The problem was a greasy patch with charges set into it. The target was the META domain-containing protein from Phaeovulum sp., and the site lay on a helix and the loop leading into it. Three phenylalanines, Phe92, Phe95 and Phe99, offered broad aromatic surface, with Leu89, Cys90, Ala100 and Leu104 adding smaller nonpolar ground. Among them sat the acids Asp93 and Asp103 and the base Lys96. A binder had to bury the rings without leaving those charges badly matched. Everything below, structures and outcomes alike, was computed; no affinity was measured.

Target sequence: MHRLPLFLMASLAFAMPAAADPFAALPIGGQWRVVAIAGEAVPSGAEITLSRAAADSVGGKVICNTWSRPISASGEKLMLGGLTTTKMLCDFDFFKYEFAFNDLLGKVDSVREAAGGIELLANGAVVITAAR

The binder was a 74-residue minibinder that met this site mostly through its strands and the loops between them. The model could not place the starting design on the target with confidence, so its original contacts cannot be described reliably.

Starting binder sequence: QLSKGELEGYRARIFRFRLGDKLYVLALPTNPETGDRRLEYFEFPLEEVEDEDEPVEYVIEELEEYGVVEVEVQ

A model of the two together, with the target as the first chain:
């Protein structure tokens, strides 16, 4: 008479929550083209770009100007510092996009991956959409 | 900050647009003799705006205090 050994090993794997990385969607060296601001599409002639140039810096083009901001984290939120920018007067038809980008970018507190790029959020609302 | 008369003789274009919960009024004064161009902007909480023409009229009055002689609203 063979006795079958009944070993029932219930392994309870406790999945520890991974710490959120507020920079997960902004790898160093990442580059994006801004395609929407506050839900309004950016015209193709209005060049607005964003890059993570260094661990503590983001920057790019905004119409005919170059811009940069310090970037850091406070807990799970991002904090963008003061704007450094050239101050050329660009095409008047694009002034509202330059203004809106500079203003809203300063309010961004998180970034997430999205299809084809990233979404930048302020207080839970998407304010800037950028594509690879 | 602009001072009274700083834009004497300038001619300005004004744009208005909504962004988020605010109305923005953007002013583009230009000196027709020198070609000097300036950029001024004002923000108004939309919850405080009953008529979007009122913020524009306010900005026109401010520009006139600075010496602007012609304003074109876009």
């Amino acid at each position: 008479m063979h006795r079958l050994p009944l070993f029932l090993m219930a392994s309870l794997a406790f999945a520890m929550p991974a710490a959120a990385d507020p920079f997960a969607a902004l790898p160093i060296g990442g580059q994006w083209r801004v395609v929407a601001i506050a839900g309004e599409a950016v015209p193709s002639g209005a060049e607005i770009t964003l890059s993570r140039a260094a661990a503590d810096s983001v920057g790019g083009k905004v119409i005919c100007n170059t811009w940069s901001r310090p970037i850091s984290a406070s807990g799970e939120k991002l904090m963008l510092g003061g704007l450094t920018t050239t101050k050329m007067l660009c095409d008047f038809d694009f002034f509202k996009y330059e203004f809106a980008f500079n203003d809203l970018l300063g309010k961004v507190d998180s970034v997430r991956e999205a299809a084809g790029g990233i979404e930048l959020l302020a207080n839970g609302a998407v304010v800037i959409t950028a594509a690879r | 900050q602009l001072s009274k008369g700083e834009l004497e003789g300038y001619r300005a274009r004004i744009f208005r647009f909504r962004l988020g919960d605010k109305l923005y009024v953007l002013a583009l004064p230009t000196n027709p003799e020198t070609g000097d161009r300036r950029l001024e902007y004002f923000e108004f909480p939309l919850e405080e705006v009953e008529d979007e023409d009122e913020p524009v009229e306010y900005v026109i009055e401010e520009l006139e205090e600075y010496g602007v002689v012609e304003v074109e609203v876009q």

The first mutant was Y41V, on the binder's fourth strand. With no trustworthy placement of the parent, what Tyr41 had been touching was unknown. Here's my read on Y41V: probably a gain in affinity, by prediction, and a plain one. The mutant became the best design so far. In its model, the binder's Val41 lay against the target's Phe95. A likely reason is size: valine is nonpolar like the ring it met, but much smaller than tyrosine, and may have let the strand sit closer.

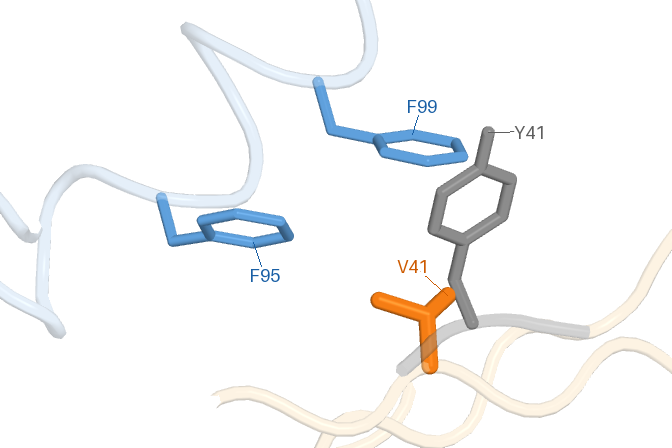
Close-up of the binder mutation Y41V near the target's Phe95 and Phe99, with the old side chain in gray, the new one in orange and the target's residues in blue. Only one of the repeated predictions is pictured each time, with dashes for its possible hydrogen bonds; a bond that most other predictions lack is treated as absent in the text.

Next came L39A, in the loop just before that strand. In the best design so far, the binder's Leu39 rested on the target's Leu89 and Phe95. The short version for L39A: likely worse binding, as predicted, so Leu39 was kept. The model no longer gave a dependable placement, and no new contacts could be read. Alanine is nonpolar too, but it has far less side chain to bury, which probably left the two target residues poorly covered.

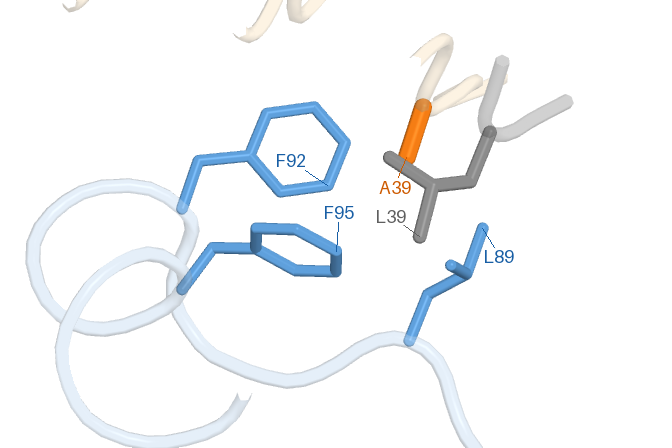
Close-up of the binder mutation L39A, with the target's Leu89, Phe92 and Phe95.

The third mutant, F17N, changed the second strand. The binder's Phe17 had been covering the target's Lys96 and Phe99. F17N was predicted to leave the hold of the binder on the target, versus the best design so far, much looser, and it was set aside. The modelled placement was lost as well. Asparagine is small and polar, so it probably could not replace the nonpolar surface that phenylalanine had laid over Phe99.

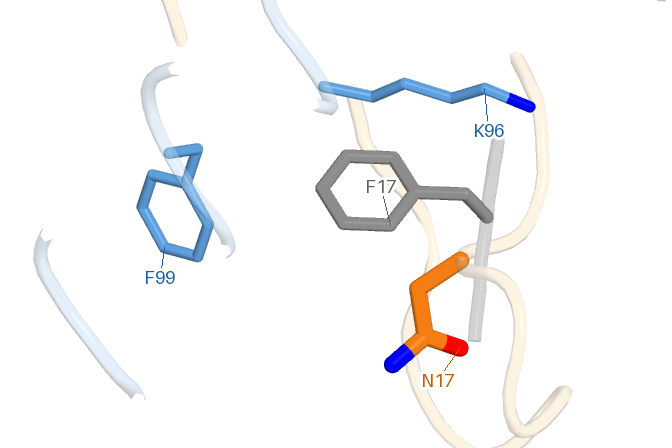
Close-up of the binder mutation F17N, laid onto the earlier design's pose, with the target's Lys96 and Phe99.

V41F went back to position 41 and put an aromatic ring where Val41 had been touching the target's Phe95. As a variant of the best design so far, V41F was predicted to be a weaker binder of the target, and valine stayed. No reliable arrangement came out of the model. Phenylalanine is as nonpolar as valine, so greasiness alone was not the issue. Bulk is the likelier one, in keeping with the earlier exchange of tyrosine for valine here.

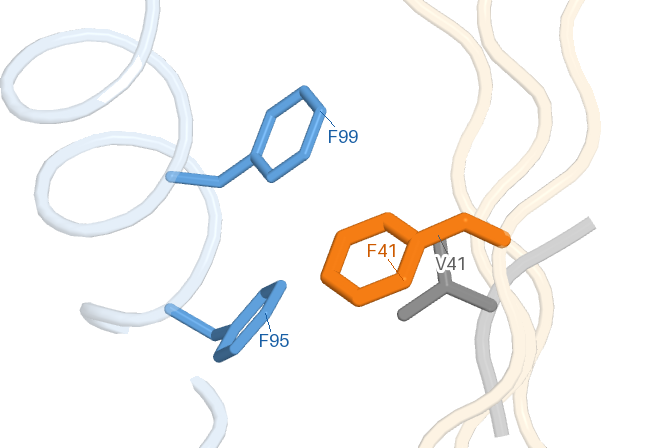
Close-up of the binder mutation V41F, with the target's Phe95 and Phe99.

L19F enlarged another side chain, this time on the second strand. The binder's Leu19 had been nestled among the target's Phe99, Ala100, Asp103 and Leu104. Record for L19F. Predicted outcome: loss of affinity. Leu19 was retained. Again the model gave no placement worth trusting, so the new ring's surroundings could not be described. The larger, rigid ring may simply have been too big for a spot that leucine already filled.

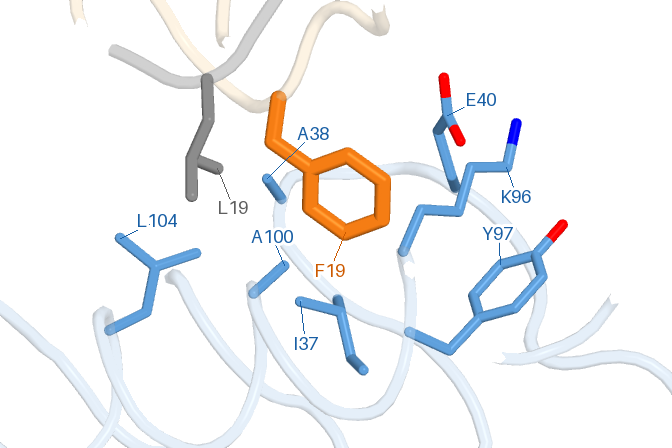
Close-up of the binder mutation L19F, with the target's Ile37, Ala38, Glu40, Lys96, Tyr97, Ala100 and Leu104.

R37S trimmed a long, charged side chain in the loop ahead of Leu39. The binder's Arg37 had been lying against the target's Leu89. For the binder in complex with the target, R37S was predicted to be an affinity-neutral change, and the best design so far stood. Ser37 kept only a slight touch on Leu89, while the binder's Leu39 picked up the target's Phe92. That new nonpolar contact may have offset the lost one.

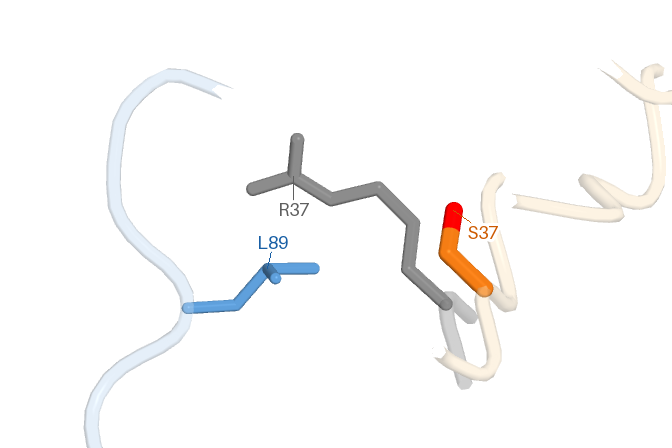
Close-up of the binder mutation R37S, with the target's Leu89.

L26F placed a ring on the third strand, where the binder's Leu26 had been touching the target's Phe92 and Phe95. Here's my read on L26F: probably a gain in affinity, and a large one by prediction. It was carried forward as the best design so far. The binder's Phe26 kept both contacts and reached Lys96 and Phe99 as well. Around it, the binder's Phe17 exchanged Phe99 for Ala100, and Leu39 gained Phe92. The likely reason is the broader nonpolar surface of the ring, spread across more of the target's phenylalanines.

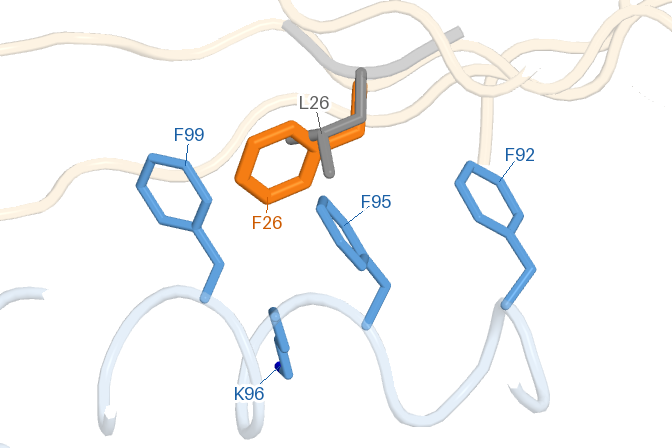
Close-up of the binder mutation L26F, with the target's Phe92, Phe95, Lys96 and Phe99.

R13Y moved attention to the first strand. The binder's Arg13 had been doing two jobs, lying along the target's Phe92 and forming a salt bridge with its Asp93. The short version for R13Y: likely much worse binding, in the model's estimate, and arginine remained. The confident placement disappeared. Tyrosine could in principle meet a phenylalanine well, but it carries no positive charge to answer Asp93, and that is the probable weakness.

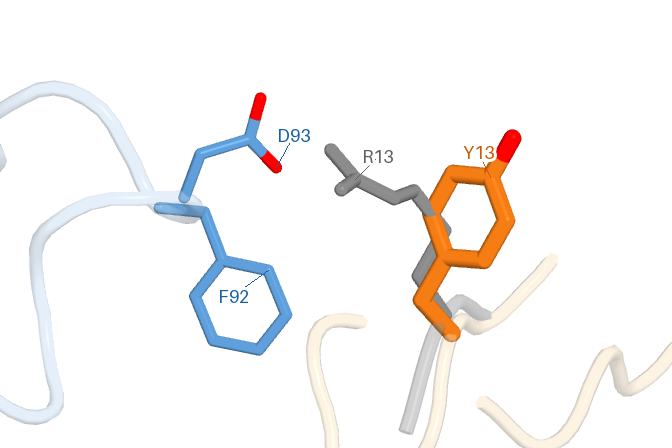
Close-up of the binder mutation R13Y, laid onto the earlier design's pose, with the target's Phe92 and Asp93.

F15K, in the loop after that strand, swapped a ring for a charged chain. The binder's Phe15 had been in contact with the target's Phe92 and Lys96. F15K was predicted to leave the hold of the binder on the target, versus the best design so far, tighter, and it became the new parent. Lys15 still touched Phe92, gave up Lys96, and formed a salt bridge with Asp93. Opposite charges probably account for the gain, with the binder now presenting two basic residues to that acid.

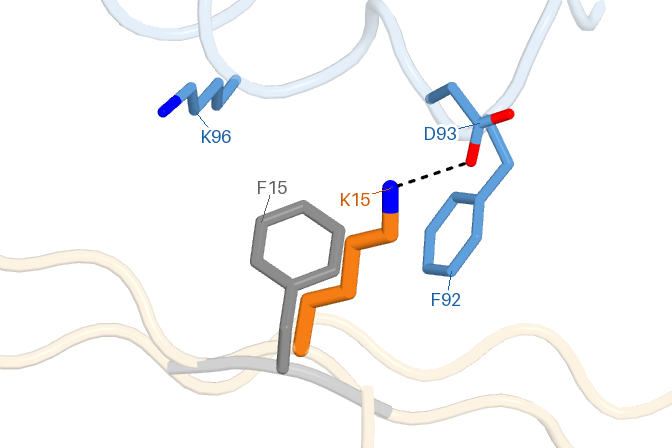
Close-up of the binder mutation F15K, with the target's Phe92, Asp93 and Lys96.

G20E added a charged side chain in the loop after the second strand, where the binder's Gly20 had no lasting contact with the target. As a variant of the best design so far, G20E was predicted to be an equally effective binder, and it was not carried forward. Glu20 touched the target's Leu104 and Lys107 and formed a salt bridge with Lys107, but it also came near the like-charged Asp103. Elsewhere, the binder's Leu28 let go of Leu89. The attraction and the costs may roughly have cancelled.

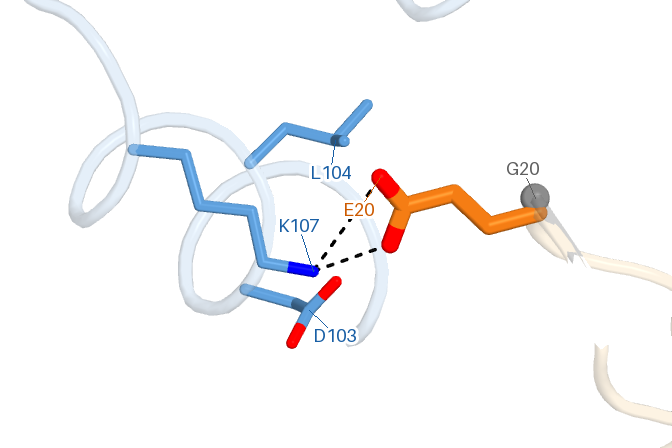
Close-up of the binder mutation G20E, with the target's Asp103, Leu104 and Lys107.

R13M tested a long but uncharged side chain in place of the binder's Arg13, which still bridged to the target's Asp93 and lay on Phe92. Record for R13M. Predicted outcome: loss of affinity. Arg13 stayed. Met13 kept the contact with Phe92 but could not form the salt bridge. The binder's Lys15 gained a hydrogen bond to the backbone of Phe92, evidently not enough to compensate. This fits the tyrosine result: at position 13, the positive charge appears to matter beyond nonpolar contact.

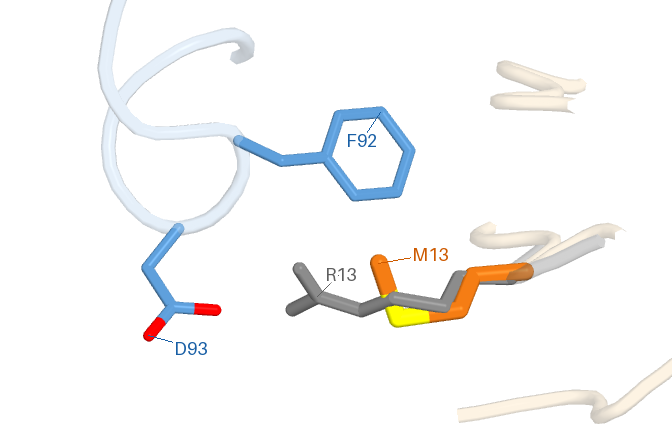
Close-up of the binder mutation R13M, with the target's Phe92 and Asp93.

The triple mutant I14V/G20E/Q74D combined a small trim on the first strand, the glutamate at position 20, and an acid near the binder's C-terminal end. Ile14 and Gly20 had no steady contact with the target, and Gln74 only grazed Phe92 and Asp93. For the binder in complex with the target, I14V/G20E/Q74D was predicted to be an affinity-neutral change, and the parent was kept. Val14 still made no steady contact. Glu20 repeated its mixed pattern, bridging to Lys107 close to Asp103, and Asp74 brought a like charge near Asp93. The separate effects cannot be told apart.

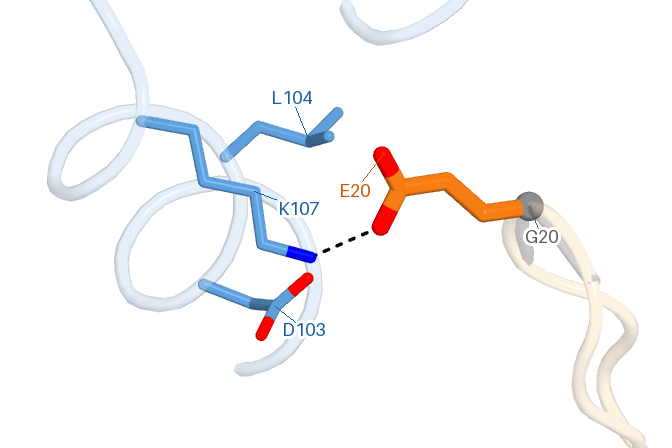
Close-up of the binder mutation G20E within the triple mutant, with the target's Asp103, Leu104 and Lys107.

E61A removed a charge from the binder's helix, where Glu61 had no steady contact with the target. Here's my read on E61A: probably no real difference, by prediction, so the best design so far was unchanged. Ala61 made no steady contact either. A site this far from the interface would be expected to have little direct say in binding.

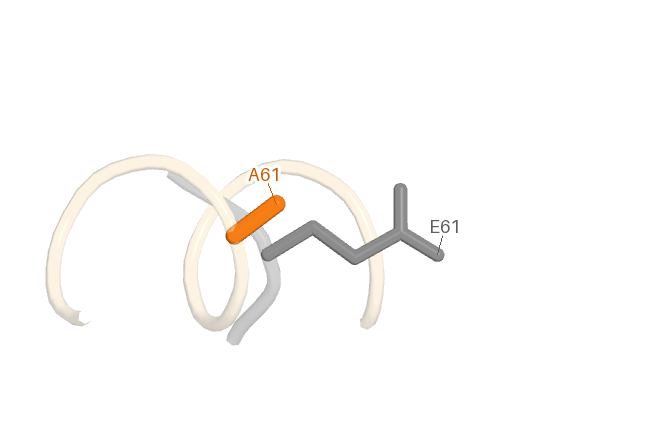
Close-up of the binder mutation E61A, with no target residue close enough to be drawn.

L39I reshaped the binder's side chain at position 39, where Leu39 now touched the target's Leu89, Phe92 and Phe95. The short version for L39I: likely no change in binding, as modelled, and leucine was kept. Ile39 met the same three residues. The two side chains are equally large and similarly nonpolar, which probably explains the tie.

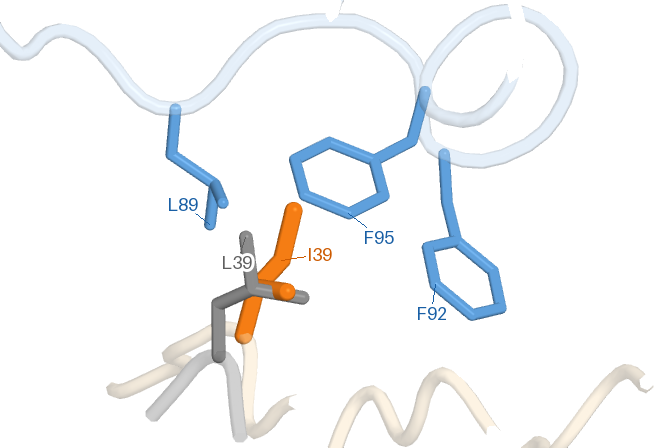
Close-up of the binder mutation L39I, with the target's Leu89, Phe92 and Phe95.

L2P/I14V/F26P made three changes at once. The binder's Leu2, near its N-terminus, and Ile14 had no steady contact, whereas Phe26 covered the target's Phe92, Phe95, Lys96 and Phe99. L2P/I14V/F26P was predicted to leave the hold of the binder on the target, versus the best design so far, tighter, and all three mutations were carried forward. Pro26 kept Phe92 and Phe95 but lost Lys96 and Phe99. The binder's Phe17 took up Phe95 and Phe99 while leaving Ala100, Val41 lost Phe99, and Val14 just brushed Phe92. Pro2 touched nothing steadily. The shift of Phe17 may have helped, but the contacts do not settle why the set improved, or which mutation was responsible.

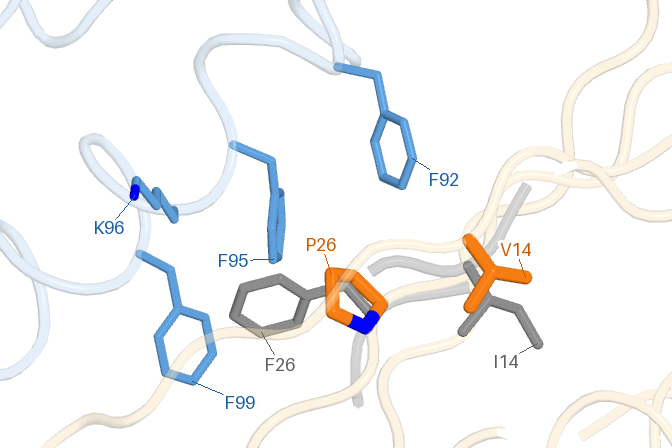
Close-up of the binder mutations F26P and I14V, with the target's Phe92, Phe95, Lys96 and Phe99.

L19A returned to the second strand, where the binder's Leu19 sat against the target's Phe99, Ala100, Asp103 and Leu104. As a variant of the best design so far, L19A was predicted to be a much weaker binder, and leucine was kept. Ala19 held no steady contact with the target. The short side chain probably gave up most of the nonpolar surface that leucine had buried.

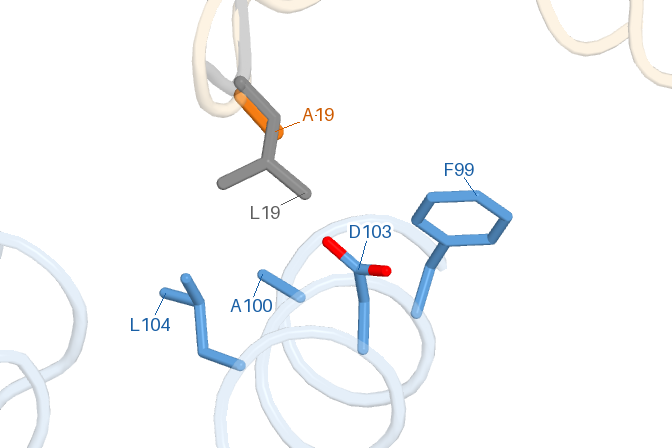
Close-up of the binder mutation L19A, with the target's Phe99, Ala100, Asp103 and Leu104.

The best design overall was therefore the L2P/I14V/F26P mutant, which also carried Y41V and F15K. It was predicted to be far better than the start, with a confidently modelled interface.

Final binder sequence: QPSKGELEGYRARVKRFRLGDKLYVPALPTNPETGDRRLEVFEFPLEEVEDEDEPVEYVIEELEEYGVVEVEVQ

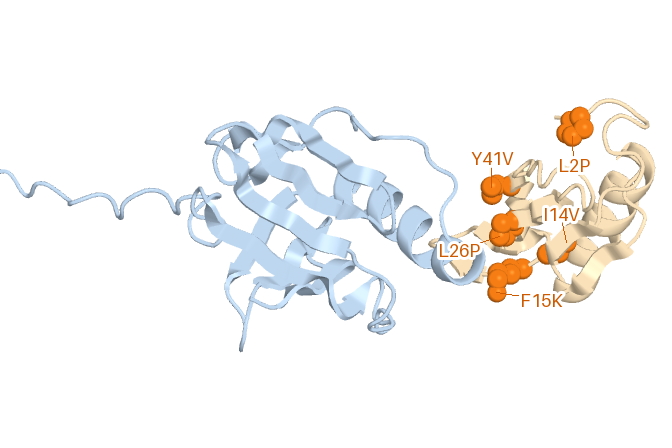
The whole final complex, with the target in pale blue, the binder in pale orange, and the side chains that differ from the start as orange spheres.

What this target wants, as far as the predictions favor anything, is a nonpolar binder face with positive charge at one edge. On the binder, position 17 favored phenylalanine over asparagine, to cover Phe95, Lys96 and Phe99. Position 19 favored leucine: alanine was too small and phenylalanine apparently too large for the ground around Phe99, Ala100, Asp103 and Leu104. Position 39 needed a mid-sized aliphatic chain, leucine or isoleucine, and not alanine. Position 41 favored compact valine over tyrosine or phenylalanine against Phe95.

Beside the target's Asp93, the predictions favored basic residues: arginine at 13, where neither tyrosine nor methionine sufficed, and lysine rather than phenylalanine at 15. Position 26 is less settled. Phenylalanine clearly beat leucine there, yet proline arrived in a better design alongside two other mutations, so its own worth is unknown. Arginine and serine tied at 37, and glutamate at 20 brought no gain, perhaps because its bridge to Lys107 came with Asp103 nearby. The things to avoid are polar or undersized side chains over the phenylalanines, oversized rings at 19 and 41, and the loss of positive charge facing Asp93.